Minibinder design against an IrrE N-terminal-like domain-containing protein

The target is an IrrE N-terminal-like domain-containing protein from an unclassified Caudoviricetes virus, and the sequence used may be one domain of it. Its binding site spanned several strands and the neighbouring loops and helices. All structures and binding outcomes here were computed rather than measured.

Target sequence: MVKSEIKDTLKEHNISICFFDGNELNREGFFVPSLDTVFVNNLLPEKDFDRVILHELGHIKHSKYSYDFLSTKLENEANRFMIKKLLNQYLEKIDIAEFNIVQFAKANKLNTLCDEAMIQDELKKILSK

Starting 93-residue minibinder: PTITVTLDDDVDPSVEVEAVEVVPVVLSPDEKVTIVRYLVNGEPINPVAKLGKTVTSTNMKFDDDDELVPIATGKASVDDDGNVDVTILKVDN

Predicted structure:
């Protein structure tokens, strides 16, 4: 089942989803700007679909970069977009008083100090509204 | 290079299929795929092909209840000369 943040982003940018056979292509997902399509591995556990799709959608503004190499900056920008959307979805389901940054990070495979700093920063923005 | 499209026996033979474009994509230095964009009854599908592999893909859309549902499923392969073979396995209403 697709969450509202993903649906809203896909509709806003007129982007399609294509599931591919993960047995034959061992990647979580990728975005092809010229086709306006996010490709997602069909073997991902359903709990991982949102993270993977939102990361790829974070590359929408990077549409001219279809290289072998994406800079750390571009990947961090995509991760920040993803974290913002994932936080919005998560906070719809739980009270902010019950939010646990470590649990959120683990659930979404956000393992680095940079990831945690991004989570804290985005959470602060949500709370200051 | 050629593009061959076959409708699986279970697919309604009245289904209209039109090839639109072939898009090579480099995912990493050692990973390349070919995306073949087709229209199936006017709806886009994007079969993925990888050298030496046959990859099955399903394009999705949102239905009236905001659920992701399949449009069509196809499998595709590409050879060393860039020839693409696509089989449309299923077309969803």
């Amino acid at each position: 089942m697709v969450k509202s943040e993903i649906k809203d982003t896909l509709k806003e940018h007129n982007i399609s989803i294509c599931f591919f056979d993960g047995n034959e292509l061992n990647r979580e997902g990728f975005f092809v700007p010229s086709l306006d399509t996010v490709f997602v591995n069909n073997l991902l556990p359903e709990k991982d679909f949102d993270r993977v799709i939102l990361h790829e959608l974070g590359h929408i503004k990077h549409s001219k970069y279809s290289y072998d190499f994406l800079s750390t900056k571009l990947e961090n920008e995509a991760n920040r977009f993803m974290i913002k959307k994932l936080l919005n979805q998560y906070l719809e389901k739980i009270d902010i008083a019950e939010f646990n940054i470590v649990q959120f990070a683990k659930a979404n495979k956000l393992n680095t100090l940079c990831d945690e700093a991004m989570i804290q920063d985005e959470l602060k923005k949500i709370l200051s509204k | 290079p050629t593009i061959t499209v076959t409708l699986d026996d279970d697919v309604d033979p009245s289904v209209e299929v039109e090839a639109v474009e072939v898009v090579p994509v480099v995912l990493s230095p050692d990973e390349k795929v070919t995306i073949v964009r087709y229209l199936v009854n006017g709806e886009p599908i994007n079969p993925v092909a990888k050298l030496g592999k046959t990859v099955t893909s399903t394009n999705m859309k949102f239905d009236d209840d905001d659920e992701l549902v399949p449009i069509a499923t196809g499998k595709a392969s590409v050879d060393d000369d860039g020839n693409v073979d696509v089989t449309i396995l299923k077309v969803d209403n």

Each variant carried one binder mutation and was compared with the baseline, the best design up to that point.

Variant 1. Changing glutamate 21 to proline, in the binder's second strand, seemingly left predicted affinity the same. Glu21 had only grazed target Leu35, and proline made no steady contact, so there was probably little to lose. The starting design remained the baseline.

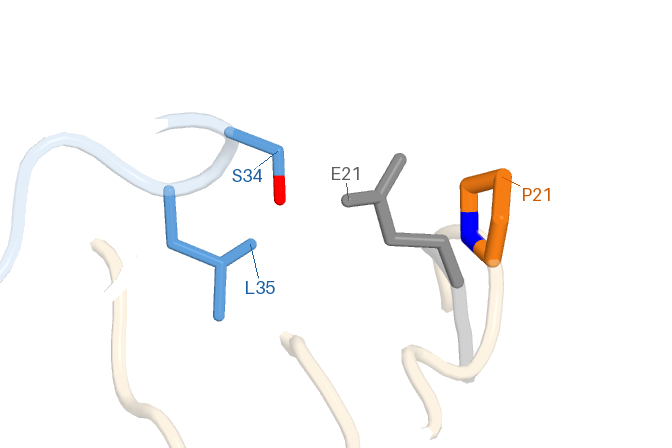
Glutamate 21 to proline beside target Ser34 and Leu35, with the old side chain gray, the new one orange and target residues blue. These views use one predicted model apiece and draw its polar contacts as dashes; the discussion ignores those that don't recur across predictions.

Variant 2. The verdict on arginine 37 to leucine, in the third strand, was unchanged predicted binding. Arginine had rested against target Leu35 and hydrogen-bonded to its backbone. Leucine cannot form that side-chain bond but kept the nonpolar contact, which may have sufficed. The mutation was not kept.

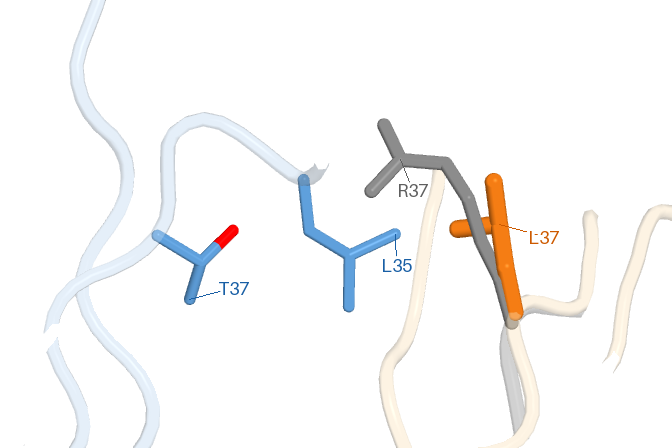
Arginine 37 to leucine, with target Leu35 and Thr37.

Variant 3. With proline 29 to aspartate, modelled binding held steady. Neither residue at this loop position touched the target consistently, so the added charge apparently found no partner. The baseline stayed as it was.

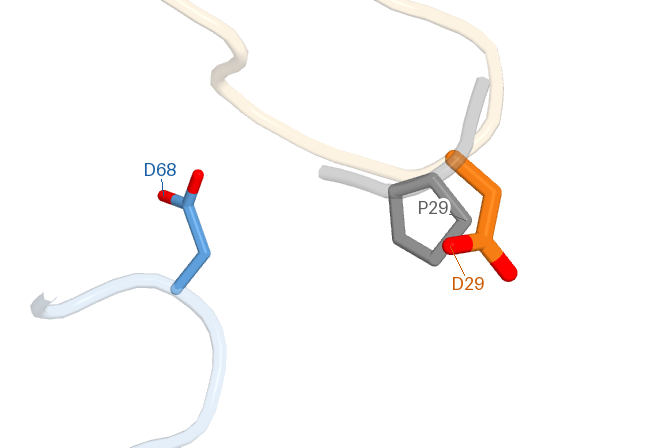
Proline 29 to aspartate, with target Asp68.

Variant 4. Mutating asparagine 59 to histidine, in the fifth strand, appeared to leave predicted affinity level with the baseline's. Asparagine had lain against target Cys18, whereas histidine hydrogen-bonded to target Ser16. The exchange may have been an even one, and it was not adopted.

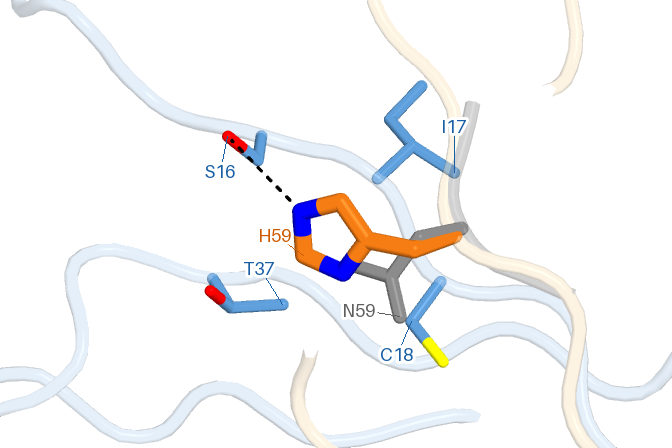
Asparagine 59 to histidine, with target Ser16, Ile17, Cys18 and Thr37.

Variant 5. For valine 26 to glutamate, in the second strand, the computed verdict was unchanged binding. Valine had only brushed target Tyr67 and Asp68, and glutamate made no lasting contact. Salt bridges from binder Lys53 to target Glu24 and from binder Asp66 to target Lys7 also disappeared, without evident cost. Valine was retained.

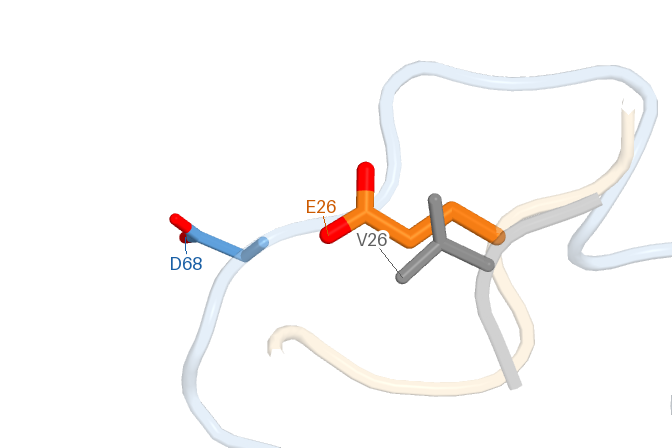
Valine 26 to glutamate, with target Asp68.

Variant 6. With lysine 53 to arginine, in a loop, predicted binding stayed about the same. Lysine had formed a salt bridge with target Glu24, which arginine hardly reached despite carrying the same charge. Binder Val55 now touched that glutamate. The bridge seemed dispensable, but the mutation offered no reason to change the baseline.

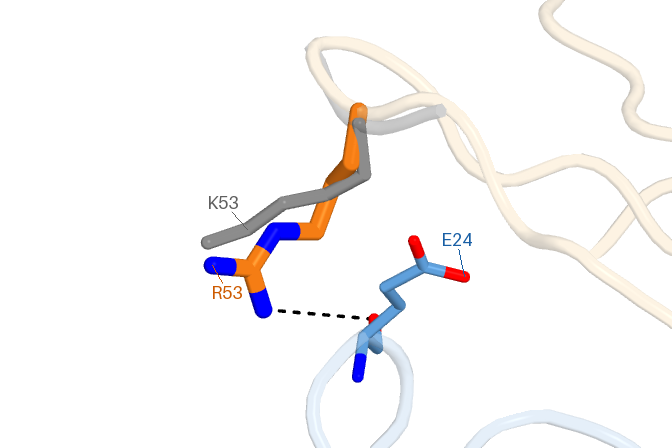
Lysine 53 to arginine, with target Glu24.

Variant 7. The valine 26 to phenylalanine variant seemed to match the baseline in predicted affinity and was set aside. The ring lost valine's faint contact with target Tyr67 and Asp68 and found no steady replacement. Since a charge had made no difference here either, the position probably lay outside the working interface.

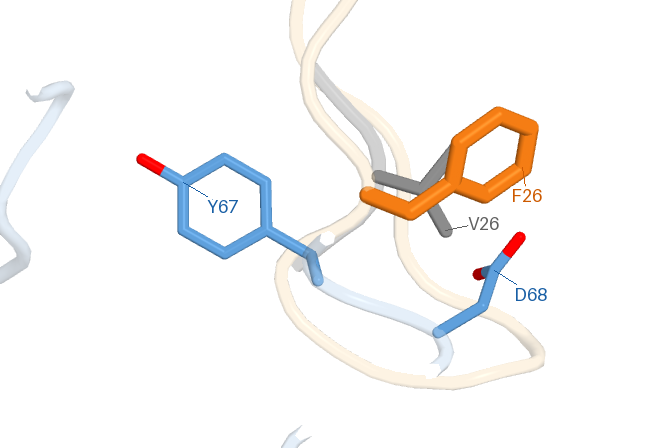
Valine 26 to phenylalanine, with target Tyr67 and Asp68.

Variant 8. The verdict on valine 48 to leucine, in a loop, was no change in modelled binding. Valine had sat against target Phe39, while the longer leucine met target Phe20 and Phe30 instead. Both aliphatic side chains suit an aromatic surface, so the swap likely traded comparable contacts. It was not carried forward.

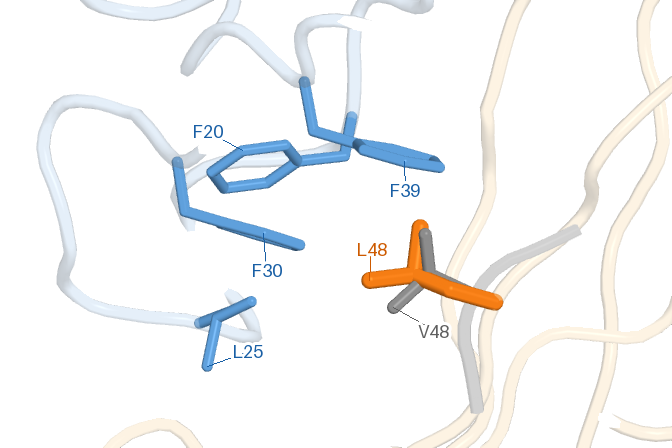
Valine 48 to leucine, with target Phe20, Leu25, Phe30 and Phe39.

Variant 9. With valine 25 to isoleucine, in the second strand, computed binding held level. Both branched side chains leaned on target Val32, and the extra carbon reached no new partner. The starting design was still the baseline.

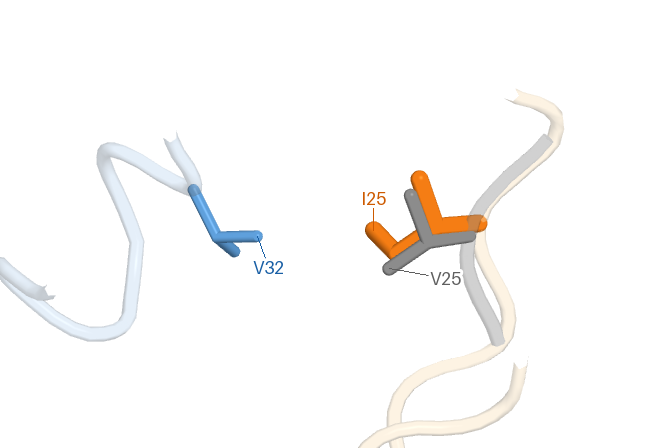
Valine 25 to isoleucine, with target Val32.

Variant 10. Changing asparagine 46 to aspartate, in a loop, seemingly raised predicted affinity, and this variant became the baseline. Asparagine had touched target Phe39 and hydrogen-bonded to target Thr37, and aspartate kept only the Phe39 contact. New hydrogen bonds appeared elsewhere, from binder Arg37 to target Thr37, from binder Lys50 to the backbone of target Glu24, and from the backbone of binder Leu27 to target Arg27. Aspartate's own contacts did not explain the gain. Its negative charge may have helped arrange the binder's basic side chains.

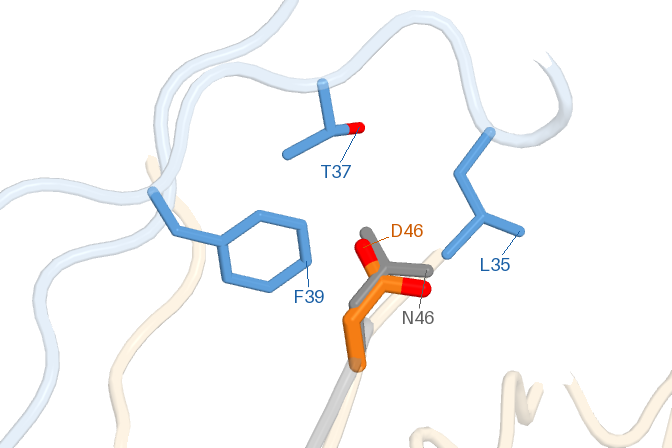
Asparagine 46 to aspartate, with target Leu35, Thr37 and Phe39.

Variant 11. The verdict on glutamate 21 to lysine, in the second strand, was improved predicted binding. In the new baseline, Glu21 rested against target Leu35. Lysine kept that contact and added a hydrogen bond to the backbone of target Ser34. Its amino group can donate to a backbone carbonyl, which neither glutamate nor the proline tried earlier can do, and this plausibly accounted for the gain. Lys21 joined Asp46 in the baseline.

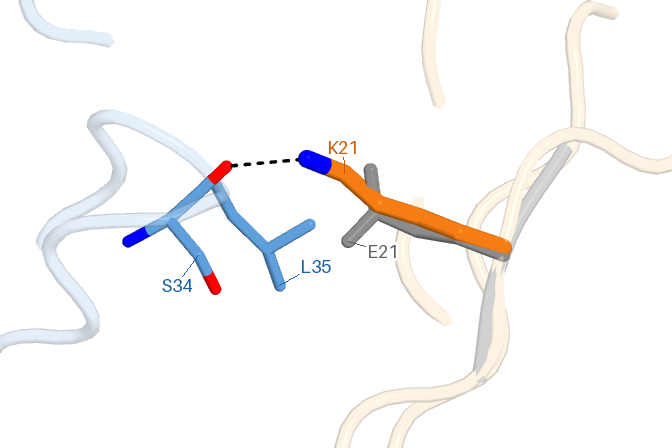
Glutamate 21 to lysine, with target Ser34 and Leu35.

Variant 12. With glutamate 16 to aspartate, modelled binding did not shift appreciably. This loop residue had no steady target contact before or after, so shortening it presumably altered little at the interface. Glutamate was kept.

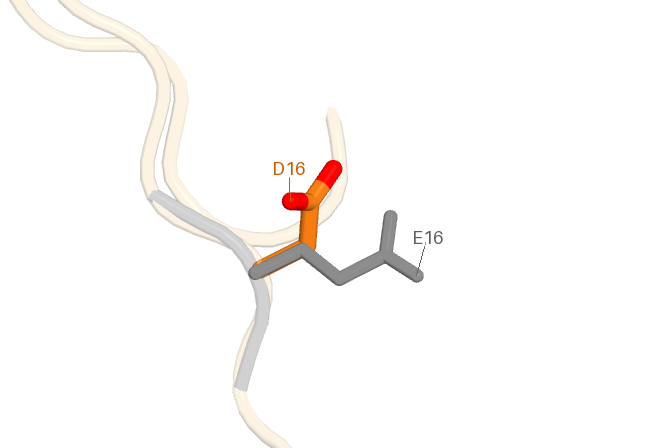
Glutamate 16 to aspartate, with the old binder laid onto the new pose and no target residue close enough to draw.

Variant 13. Mutating leucine 27 to phenylalanine, in the second strand, apparently left predicted affinity where it was. Leucine had touched target Leu25, Arg27 and Phe30, and its backbone had hydrogen-bonded to Arg27. Phenylalanine retained only the packing against Arg27 and Phe30, where its broader ring may have made up the difference. The baseline did not change.

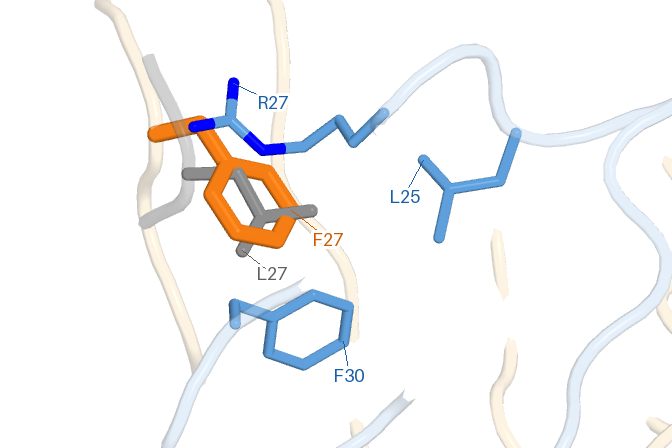
Leucine 27 to phenylalanine, with target Leu25, Arg27 and Phe30.

Variant 14. For phenylalanine 62 to methionine, in the fifth strand, the computed verdict was reduced binding, and the mutation was dropped. The ring had nestled against Lys7, Leu10 and Lys11 on a target helix. Methionine touched the lysines but missed Leu10, suggesting that a slim, flexible chain filled this patch less well. Binder Asp66 also lost its salt bridge to target Lys7, while binder Glu67 gained one. The Asp66 bridge had vanished harmlessly before, so poorer packing was the likelier cause.

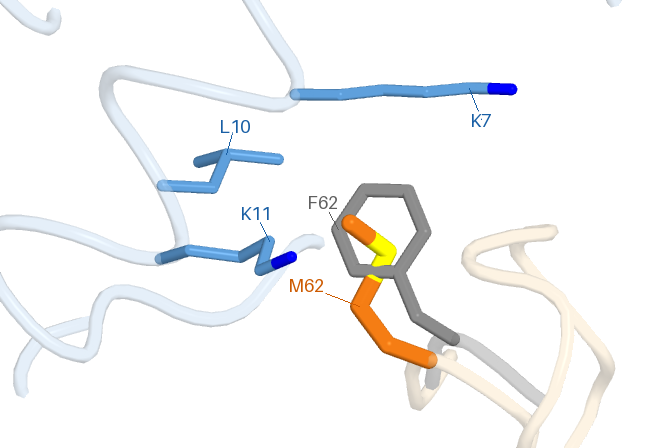
Phenylalanine 62 to methionine, with target Lys7, Leu10 and Lys11.

Variant 15. With aspartate 66 to asparagine, in the sixth strand, predicted binding held steady. Aspartate had formed salt bridges with target Lys7 and Lys11. Asparagine hydrogen-bonded to Lys11 and, through its backbone, to Lys7, while binder Glu67 took up a salt bridge with Lys7. These replacements may have offset the lost charge. The baseline kept Asp66.

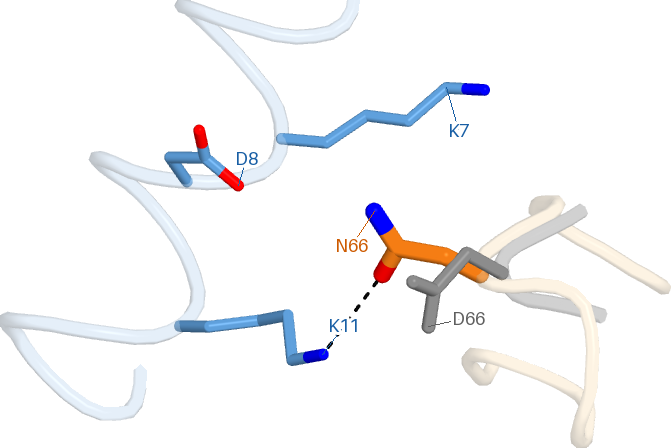
Aspartate 66 to asparagine, with target Lys7, Asp8 and Lys11.

Variant 16. The valine 25 to leucine variant, in the second strand, seemed equal to the baseline in predicted affinity and was not adopted. Leucine contacted target Phe30 in place of valine's partner, target Val32. Taken with the isoleucine result, this suggested that several aliphatic shapes could serve here.

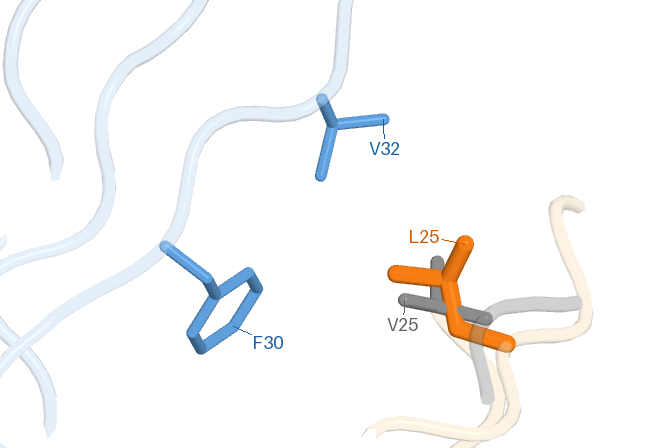
Valine 25 to leucine, with target Phe30 and Val32.

The best design overall was variant 11, combining asparagine 46 to aspartate with glutamate 21 to lysine. It had a confidently modelled interface and was predicted to bind better than the starting design.

Final sequence: PTITVTLDDDVDPSVEVEAVKVVPVVLSPDEKVTIVRYLVNGEPIDPVAKLGKTVTSTNMKFDDDDELVPIATGKASVDDDGNVDVTILKVDN

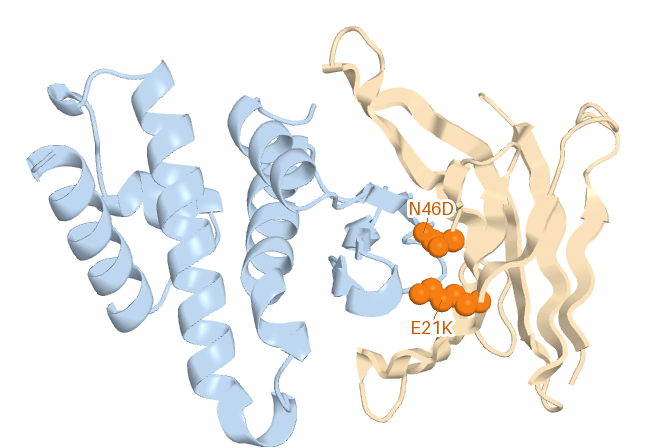
The final complex, with the target pale blue, the binder pale orange and the side chains that differ from the start as orange spheres.

Overall, the predictions favored an interface built on strand pairing and nonpolar packing. Binder Thr56, Thr58 and Met60 made backbone hydrogen bonds with target Asp21, Phe19 and Ile17, respectively. Aliphatic side chains at binder positions 23, 25, 27, 33, 35 and 48 covered target Leu25, Phe30, Val32, Leu35 and Phe39. The nonpolar swaps tried at 25, 27 and 48 were tolerated without gain, while the strand-pairing residues and the rest of that patch went untested.

On the binder, the predictions favored an aromatic ring at position 62 reaching target Leu10, lysine at 21 donating to the backbone of target Ser34, and aspartate at 46, with Arg37 and Lys50 hydrogen-bonding to the target. They argued against replacing Phe62 with methionine. They also showed little return from mutating peripheral positions 16, 26 and 29, and little dependence on the individual salt bridges of Lys53 and Asp66.